The starting design, a 118-residue nanobody, was modelled with its three CDR loops and part of its framework resting mainly on loops of the target, a cupin domain-containing protein from a Chitinophagaceae bacterium. All structures and effects on binding described here were computed, and none was tested experimentally.

Target sequence: MRYLIVFACFSVTNLFAQSHVSLDTLIPKGAYENISLQPLNSDSNVTSIVIWIKEEVKPHLHATHSEHAYILEGSGRMLLDGKTIDVKAGDLIFMPQGIVHAVKVTSAVPMKVLSIQAPAFDGKDRIAVDVQW

Starting nanobody, numbered sequentially along the chain: QVQLVESGGGLVQAGGSLRLSCAASGSTSSIILMGWYRQAPGKQRDFLAVILSDGRTAYADSVKGRFTISRDNAKNTAYLQMNSLKVEDTAVYYCAAVLRGGSGRHYWGQGTQVTVSS

Predicted structure:
């Protein structure tokens, strides 16, 4: 286990990962309680991420990013700027900067979401907001 | 409910400064954040800045370093100090608030025009 093949051929192959990704076959890397994230691609202008959600994403906003969420699998209810909407696979949702949003999963399977954030996501732009819905 | 009234807009030369005010009335103790947005003709409303009730602030990258949001809790008023104004800052500026225990909806003011001339 300690020889993490990683050392021999590791970094170079990751550096040249393909620009295209088949989302249909992508699954979470391991067990998770509520949310699993798989970053896909990023440059200075944009980041793409696949997200699996079992239960919920609590209310929050992004100050420096806009987000498109395309639902690949599952269904839920979304809070978006004070309105609750039902969402399902095939739906595209836009979360502008500064707008409060959240999701509650209603399907038996996890909600699988392609998240596209612009500009590039730095891991810090998520501001929790204490609203009830 | 909360009502928001913006003031302080007007005409200013490029490179100049303006300070916008947003006075809140009604259920002001329930406000958990106040923010500033702007909308130029034919464009979507853009986020600029937010201040949370605990004092944390965040800014859109396009205004970071030039704009400063602050709040006077005693007056239930948020401010937007806008420095180094550019012609592309020309827009109607809107104040927004979100209430604790609400649906997360934004309550909006009527807006105040800011025009930056070259």
């Amino acid at each position: 286990m300690r020889y993490l093949i990683v050392f021999a051929c590791f970094s170079v192959t990751n550096l040249f990962a393909q620009s295209h990704v088949s989302l249909d076959t992508l699954i979470p890397k391991g067990a998770y309680e509520n949310i699993s994230l798989q970053p896909l691609n990023s440059d200075s202008n944009v980041t793409s991420i696949v997200i699996w959600i079992k239960e919920e994403v609590k209310p929050h906003l992004h100050a420096t990013h806009s987000e498109h969420a395309y639902i690949l699998e599952g269904s839920g209810r979304m809070l978006l700027d004070g309105k609750t909407i039902d969402v399902k696979a095939g739906d595209l949702i836009f979360m502008p900067q500064g707008i409060v949003h959240a999701v509650k999963v209603t399907s038996a399977v996890p909600m699988k979401v392609l998240s596209i954030q612009a500009p590039a996501f730095d891991g810090k732009d998520r501001i929790a907001v204490d609203v009830q819905w | 409910q909360v009502q928001l009234v913006e003031s302080g807009g007007g005409l200013v030369q490029a490179g100049g400064s303006l300070r916008l005010s947003c006075a809140a009335s009604g259920s002001t103790s329930s406000i958990i954040l106040m923010g500033w947005y702007r909308q130029a003709p034919g464009k979507q409303r853009d986020f600029l800045a937010v201040i949370l009730s605990d004092g944390r602030t965040a800014y859109a990258d396009s205004v970071k370093g030039r704009f400063t949001i602050s709040r006077d809790n005693a007056k239930n008023t948020a401010y937007l100090q806008m420095n180094s104004l550019k012609v592309e800052d020309t827009a109607v500026y809107y104040c927004a608030a979100v209430l604790r225990g609400g649906s997360g909806r934004h309550y909006w003011g009527q807006g105040t025009q800011v025009t930056v001339s070259s």

Binder I32 (CDR1) lay against target V129 and D130, L33 against V129, and L52 (CDR2) against I127. In the framework, Y37 hydrogen-bonded to the target G98 backbone, while F47 covered target A63, Q97 and G98. CDR3 reached target D81, G82, G98, I99 and Q132.

Round 1 tested L99F in CDR3, where the leucine grazed target V131. With this change, the binder was predicted to grip the target about the same. The phenylalanine found no lasting contact, and the backbone hydrogen bond between binder G102 and target Q132 disappeared. The ring apparently had nothing to rest on.

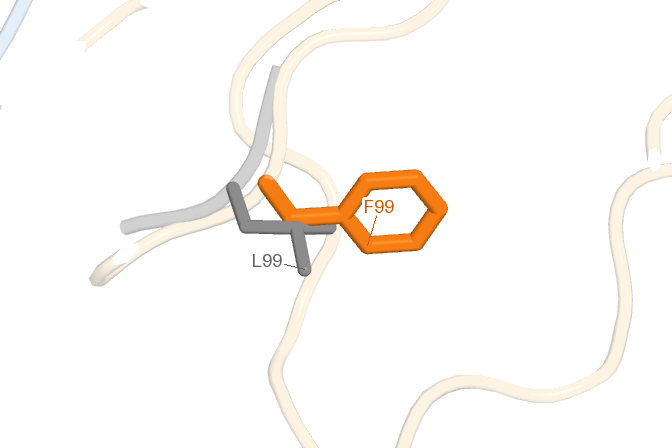
L99F, with no target residue near enough to draw; close-ups show old side chains in gray, new ones in orange and target residues in blue. These views use one predicted model apiece and draw its polar contacts as dashes; the text counts only contacts that most of the models share.

Round 2 tested I32L, at the CDR1 residue lying against target V129 and D130. Relative to the running best, still the starting design, the modelled interaction was neither stronger nor weaker. Leucine kept the same partners, suggesting that either hydrophobic isomer fitted.

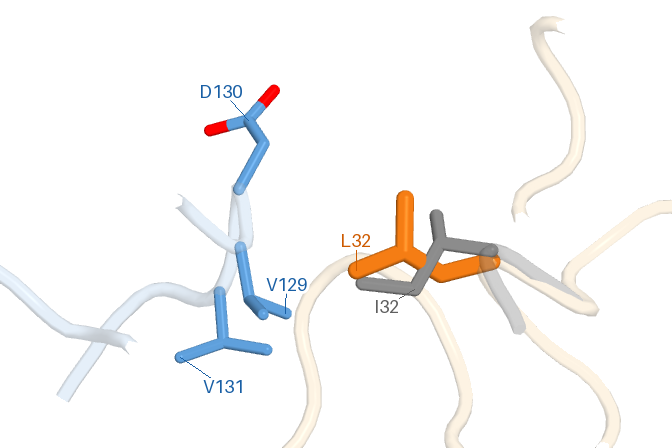
I32L beside target V129, D130 and V131.

Round 3 tested G101E, replacing a CDR3 glycine that brushed target D130, V131 and Q132. The variant's predicted grip was far tighter than before, and it became the running best. The glutamate itself only skimmed Q132, but the backbone hydrogen bond to Q132 passed from binder G102 to R100. Binder I32 also reached target V131, and binder R56 bonded to the target A128 backbone. The benefit was probably indirect, with the less flexible residue settling the loop into a better position.

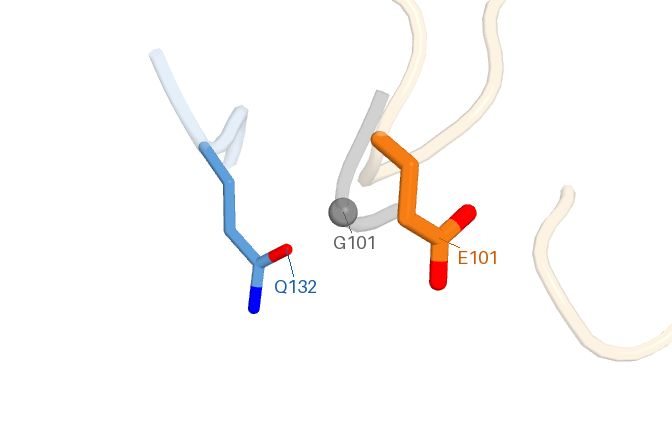
G101E beside target Q132.

Round 4 revisited I32L, with the isoleucine now touching target V129 and V131. With leucine, the binder was again expected to hold the target about equally well. It added contact with target D130 while the R56 hydrogen bond was lost, possibly an even trade.

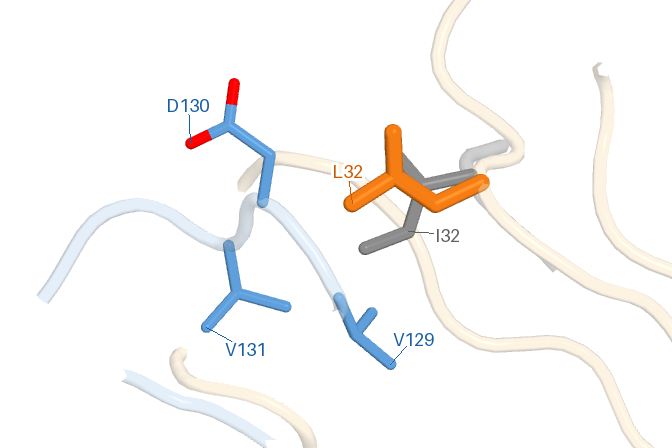
I32L with target V129, D130 and V131.

Round 5 combined L33V, L99P and R100G. The leucines had met target V129 and, faintly, V131, respectively; the arginine had leaned on target Q132 and bonded to it backbone to backbone. Relative to the running best, the predicted interaction was far weaker. Valine and proline kept their predecessors' contacts, but glycine retained only the backbone bond, and binder I32 lost target V131. Reduced packing or a reshaped CDR3 could have been responsible, though no single change could be blamed.

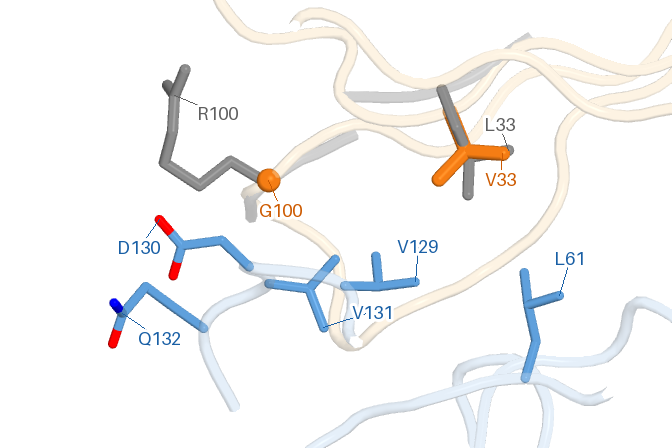
R100G and L33V with target L61 and V129 through Q132.

Round 6 tested G104Y, at a CDR3 glycine lightly touching target D81, G82, V100 and V131. The variant's computed grip was far looser than before. It could not be placed reliably on the target, probably because a position so enclosed had no room for an aromatic ring.

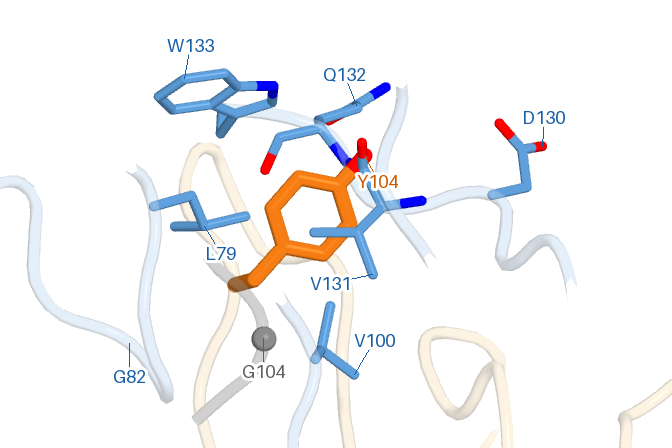
G104Y laid onto the earlier pose, among target residues including L79, G82, V100 and V131.

Round 7 combined I32R, E101H and H106Q. The isoleucine had contacted target V129 and V131, and the glutamate had skimmed Q132. The CDR3 histidine had hydrogen-bonded to target D81 and G98 and rested on I99. With these changes, the binder was predicted to grip far worse. No trustworthy binding arrangement emerged. Placing a charge against valines and removing the helpful glutamate were both plausible causes, but the effects were not separated.

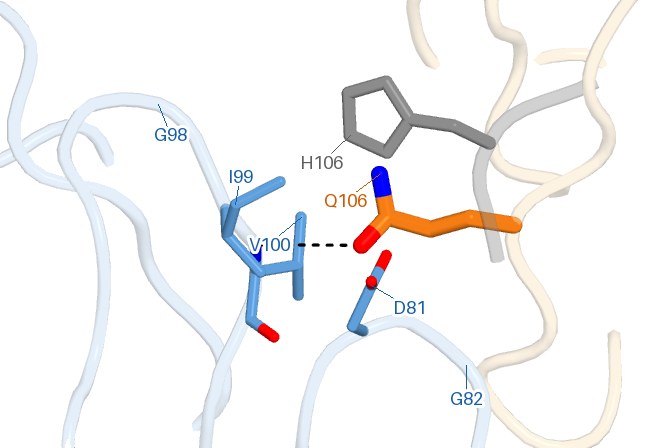
H106Q near target D81, G82, G98, I99 and V100.

Round 8 tested H106L alone, replacing the same histidine that engaged target D81, G98 and I99. Relative to the running best, the modelled interaction was stronger, and the change was carried forward. Leucine kept only the hydrogen bond from its backbone to D81, so the contacts did not explain the gain. The histidine's polar bonds may not have repaid the cost of shedding water.

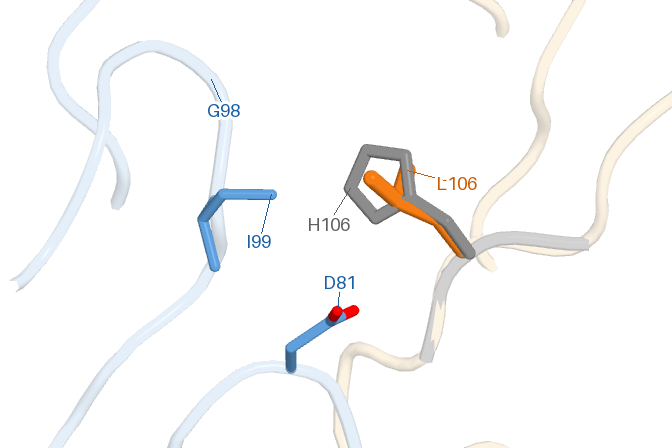
H106L near target D81, G98 and I99.

Round 9 combined I32L, T57P and S103N. The isoleucine now spanned target V129 to V131, the CDR2 threonine had no stable partner, and the CDR3 serine lay against target G82, sharing a backbone hydrogen bond. The variant's predicted grip was tighter than before, making it the running best. Leucine and proline left their positions' contacts unchanged, while asparagine kept G82 and added target L79. Binder V98 gained target V100, whereas binder R56 and A58 lost target A128 and I127, respectively. Asparagine's longer reach or stiffening by proline may have helped, but neither was tested alone.

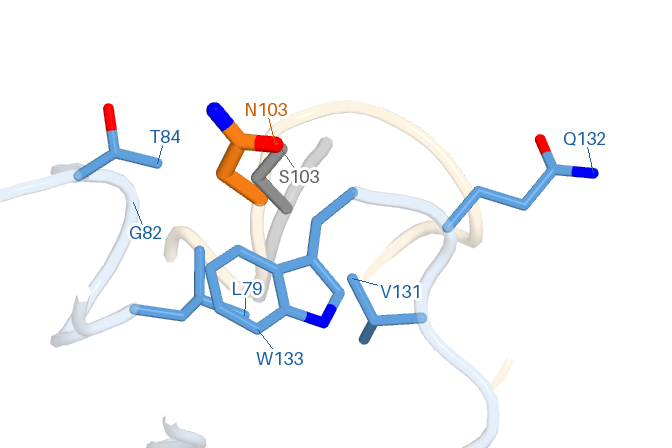
S103N among target residues including L79, G82 and W133.

Round 10 tested Y59L in CDR2, where the tyrosine just reached target A63 and T64. With this change, the binder was expected to grip about the same. Leucine made equally faint contacts, consistent with a peripheral position.

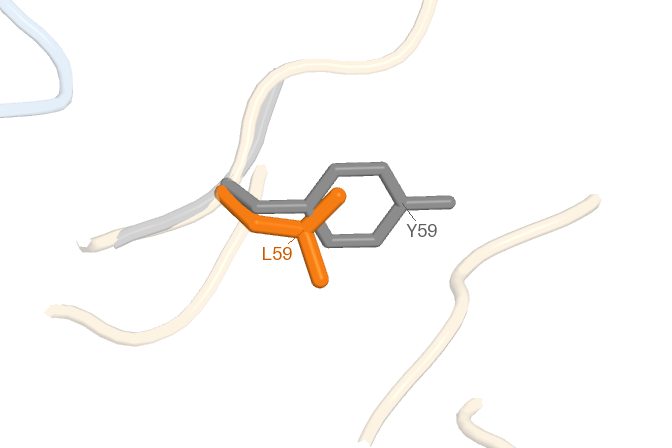
Y59L, with no target residue near enough to draw.

Round 11 tested R105N, at a CDR3 arginine brushing target D81 and G82. Relative to the running best, the predicted interaction was weaker. Asparagine brushed the same residues, so the loss may have come from removing a positive charge near the acidic D81.

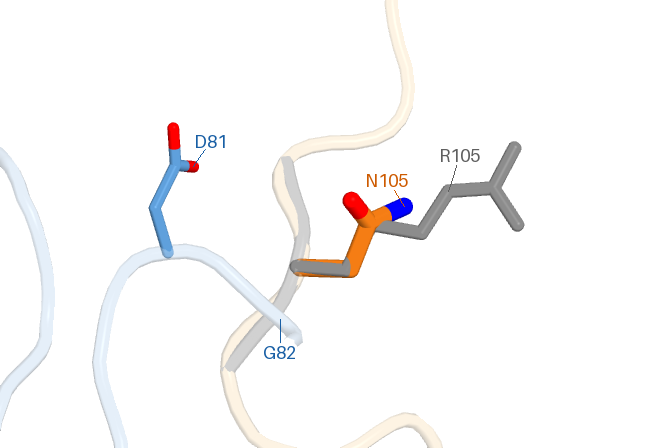
R105N beside target D81 and G82.

Round 12 combined L99I, R100K and G104N. The leucine had grazed target V131, the arginine had held Q132, and the glycine had sat near target D81, G82, V100 and V131. The variant's computed grip was far looser than before. The binder adopted a different pose, in which isoleucine and lysine lacked lasting contacts and asparagine hydrogen-bonded to the target backbone at A128 and D130. Crowding at position 104 would agree with round 6, although the other changes may have contributed.

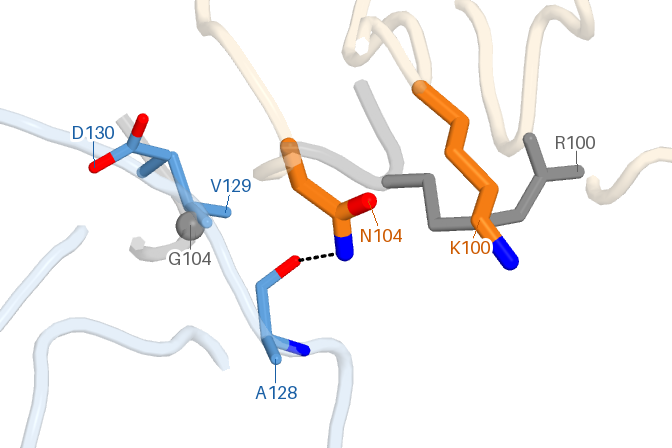
G104N and R100K near target A128, V129 and D130, with the old binder laid onto the new pose.

Round 13 tested Y59F, again at the tyrosine bordering target A63 and T64. With phenylalanine, the binder was predicted to hold about as well. The light contacts persisted, suggesting that the hydroxyl contributed little.

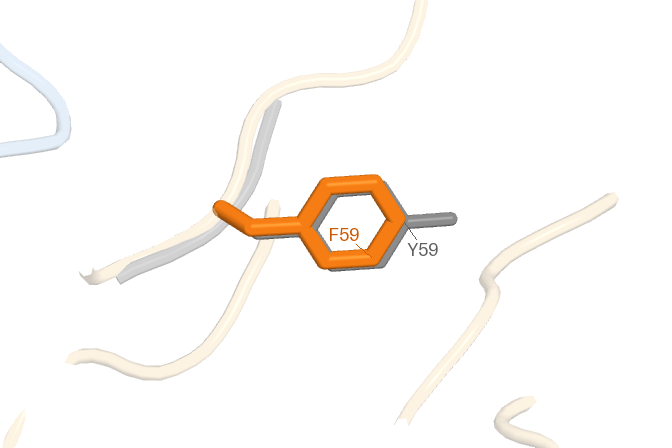
Y59F, with no target residue close enough to show.

Round 14 tested N103Y, where the asparagine touched target L79 and G82 and bonded to the G82 backbone. Relative to the running best, the modelled interaction was neither stronger nor weaker. Tyrosine preserved these contacts and added target W133, so there seemed to be room for a ring but little reward.

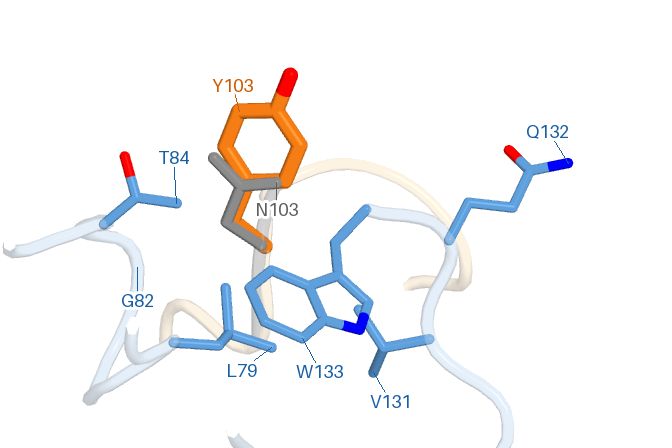
N103Y among target residues including L79, G82 and W133.

Round 15 tested L32T, replacing the leucine spanning target V129 to V131. The variant's predicted grip was no tighter or looser than before. Threonine gave up the valines but touched target D130 and hydrogen-bonded to its backbone. Binder R100 formed a salt bridge with D130 and binder A58 regained target I127, while binder V98 lost target V100. Polar gains apparently offset hydrophobic losses.

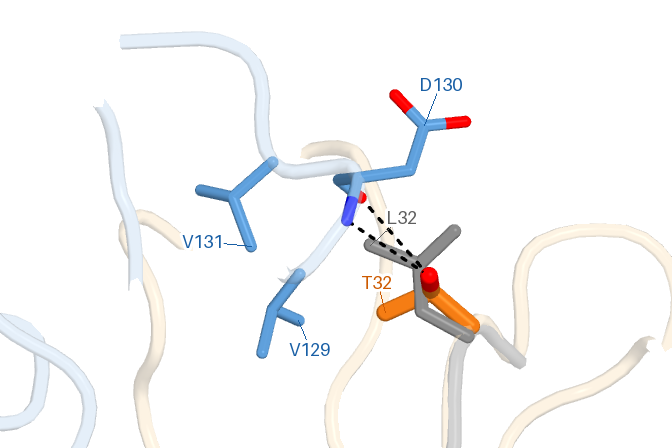
L32T beside target V129, D130 and V131.

The best design overall came from round 9 and carried I32L, T57P, G101E, S103N and H106L. Its interface was modelled with confidence, and it was predicted to bind far better than the starting design.

Final sequence: QVQLVESGGGLVQAGGSLRLSCAASGSTSSILLMGWYRQAPGKQRDFLAVILSDGRPAYADSVKGRFTISRDNAKNTAYLQMNSLKVEDTAVYYCAAVLREGNGRLYWGQGTQVTVSS

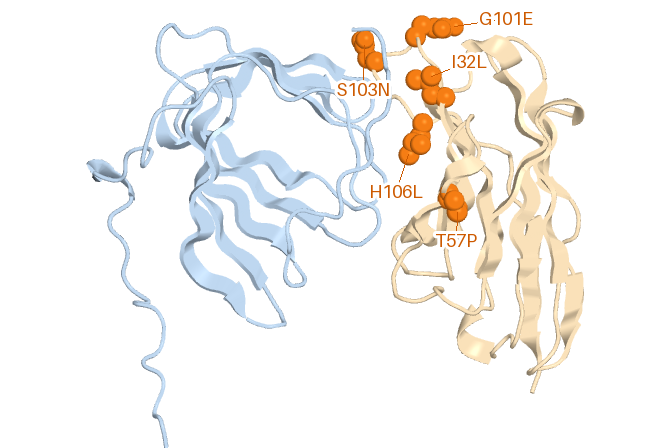
The final complex, with the target in pale blue, the binder in pale orange and side chains differing from the start as orange spheres.

The predictions favored a binder covering target I127 to Q132 with hydrophobic L32, L33 and L52 and with R100, although isoleucine or threonine also served at 32. Framework Y37 and F47, never varied, held the region around target G98, while asparagine or tyrosine at binder 103 met target L79 and G82. Within CDR3, the models preferred glutamate to glycine at 101, glycine at 104, arginine to asparagine at 105, and leucine to histidine at 106. They argued against bulk at 104 and removing the charge at 105. Less certainly, because only combined changes tested them, they disfavored arginine at 32 and replacing R100.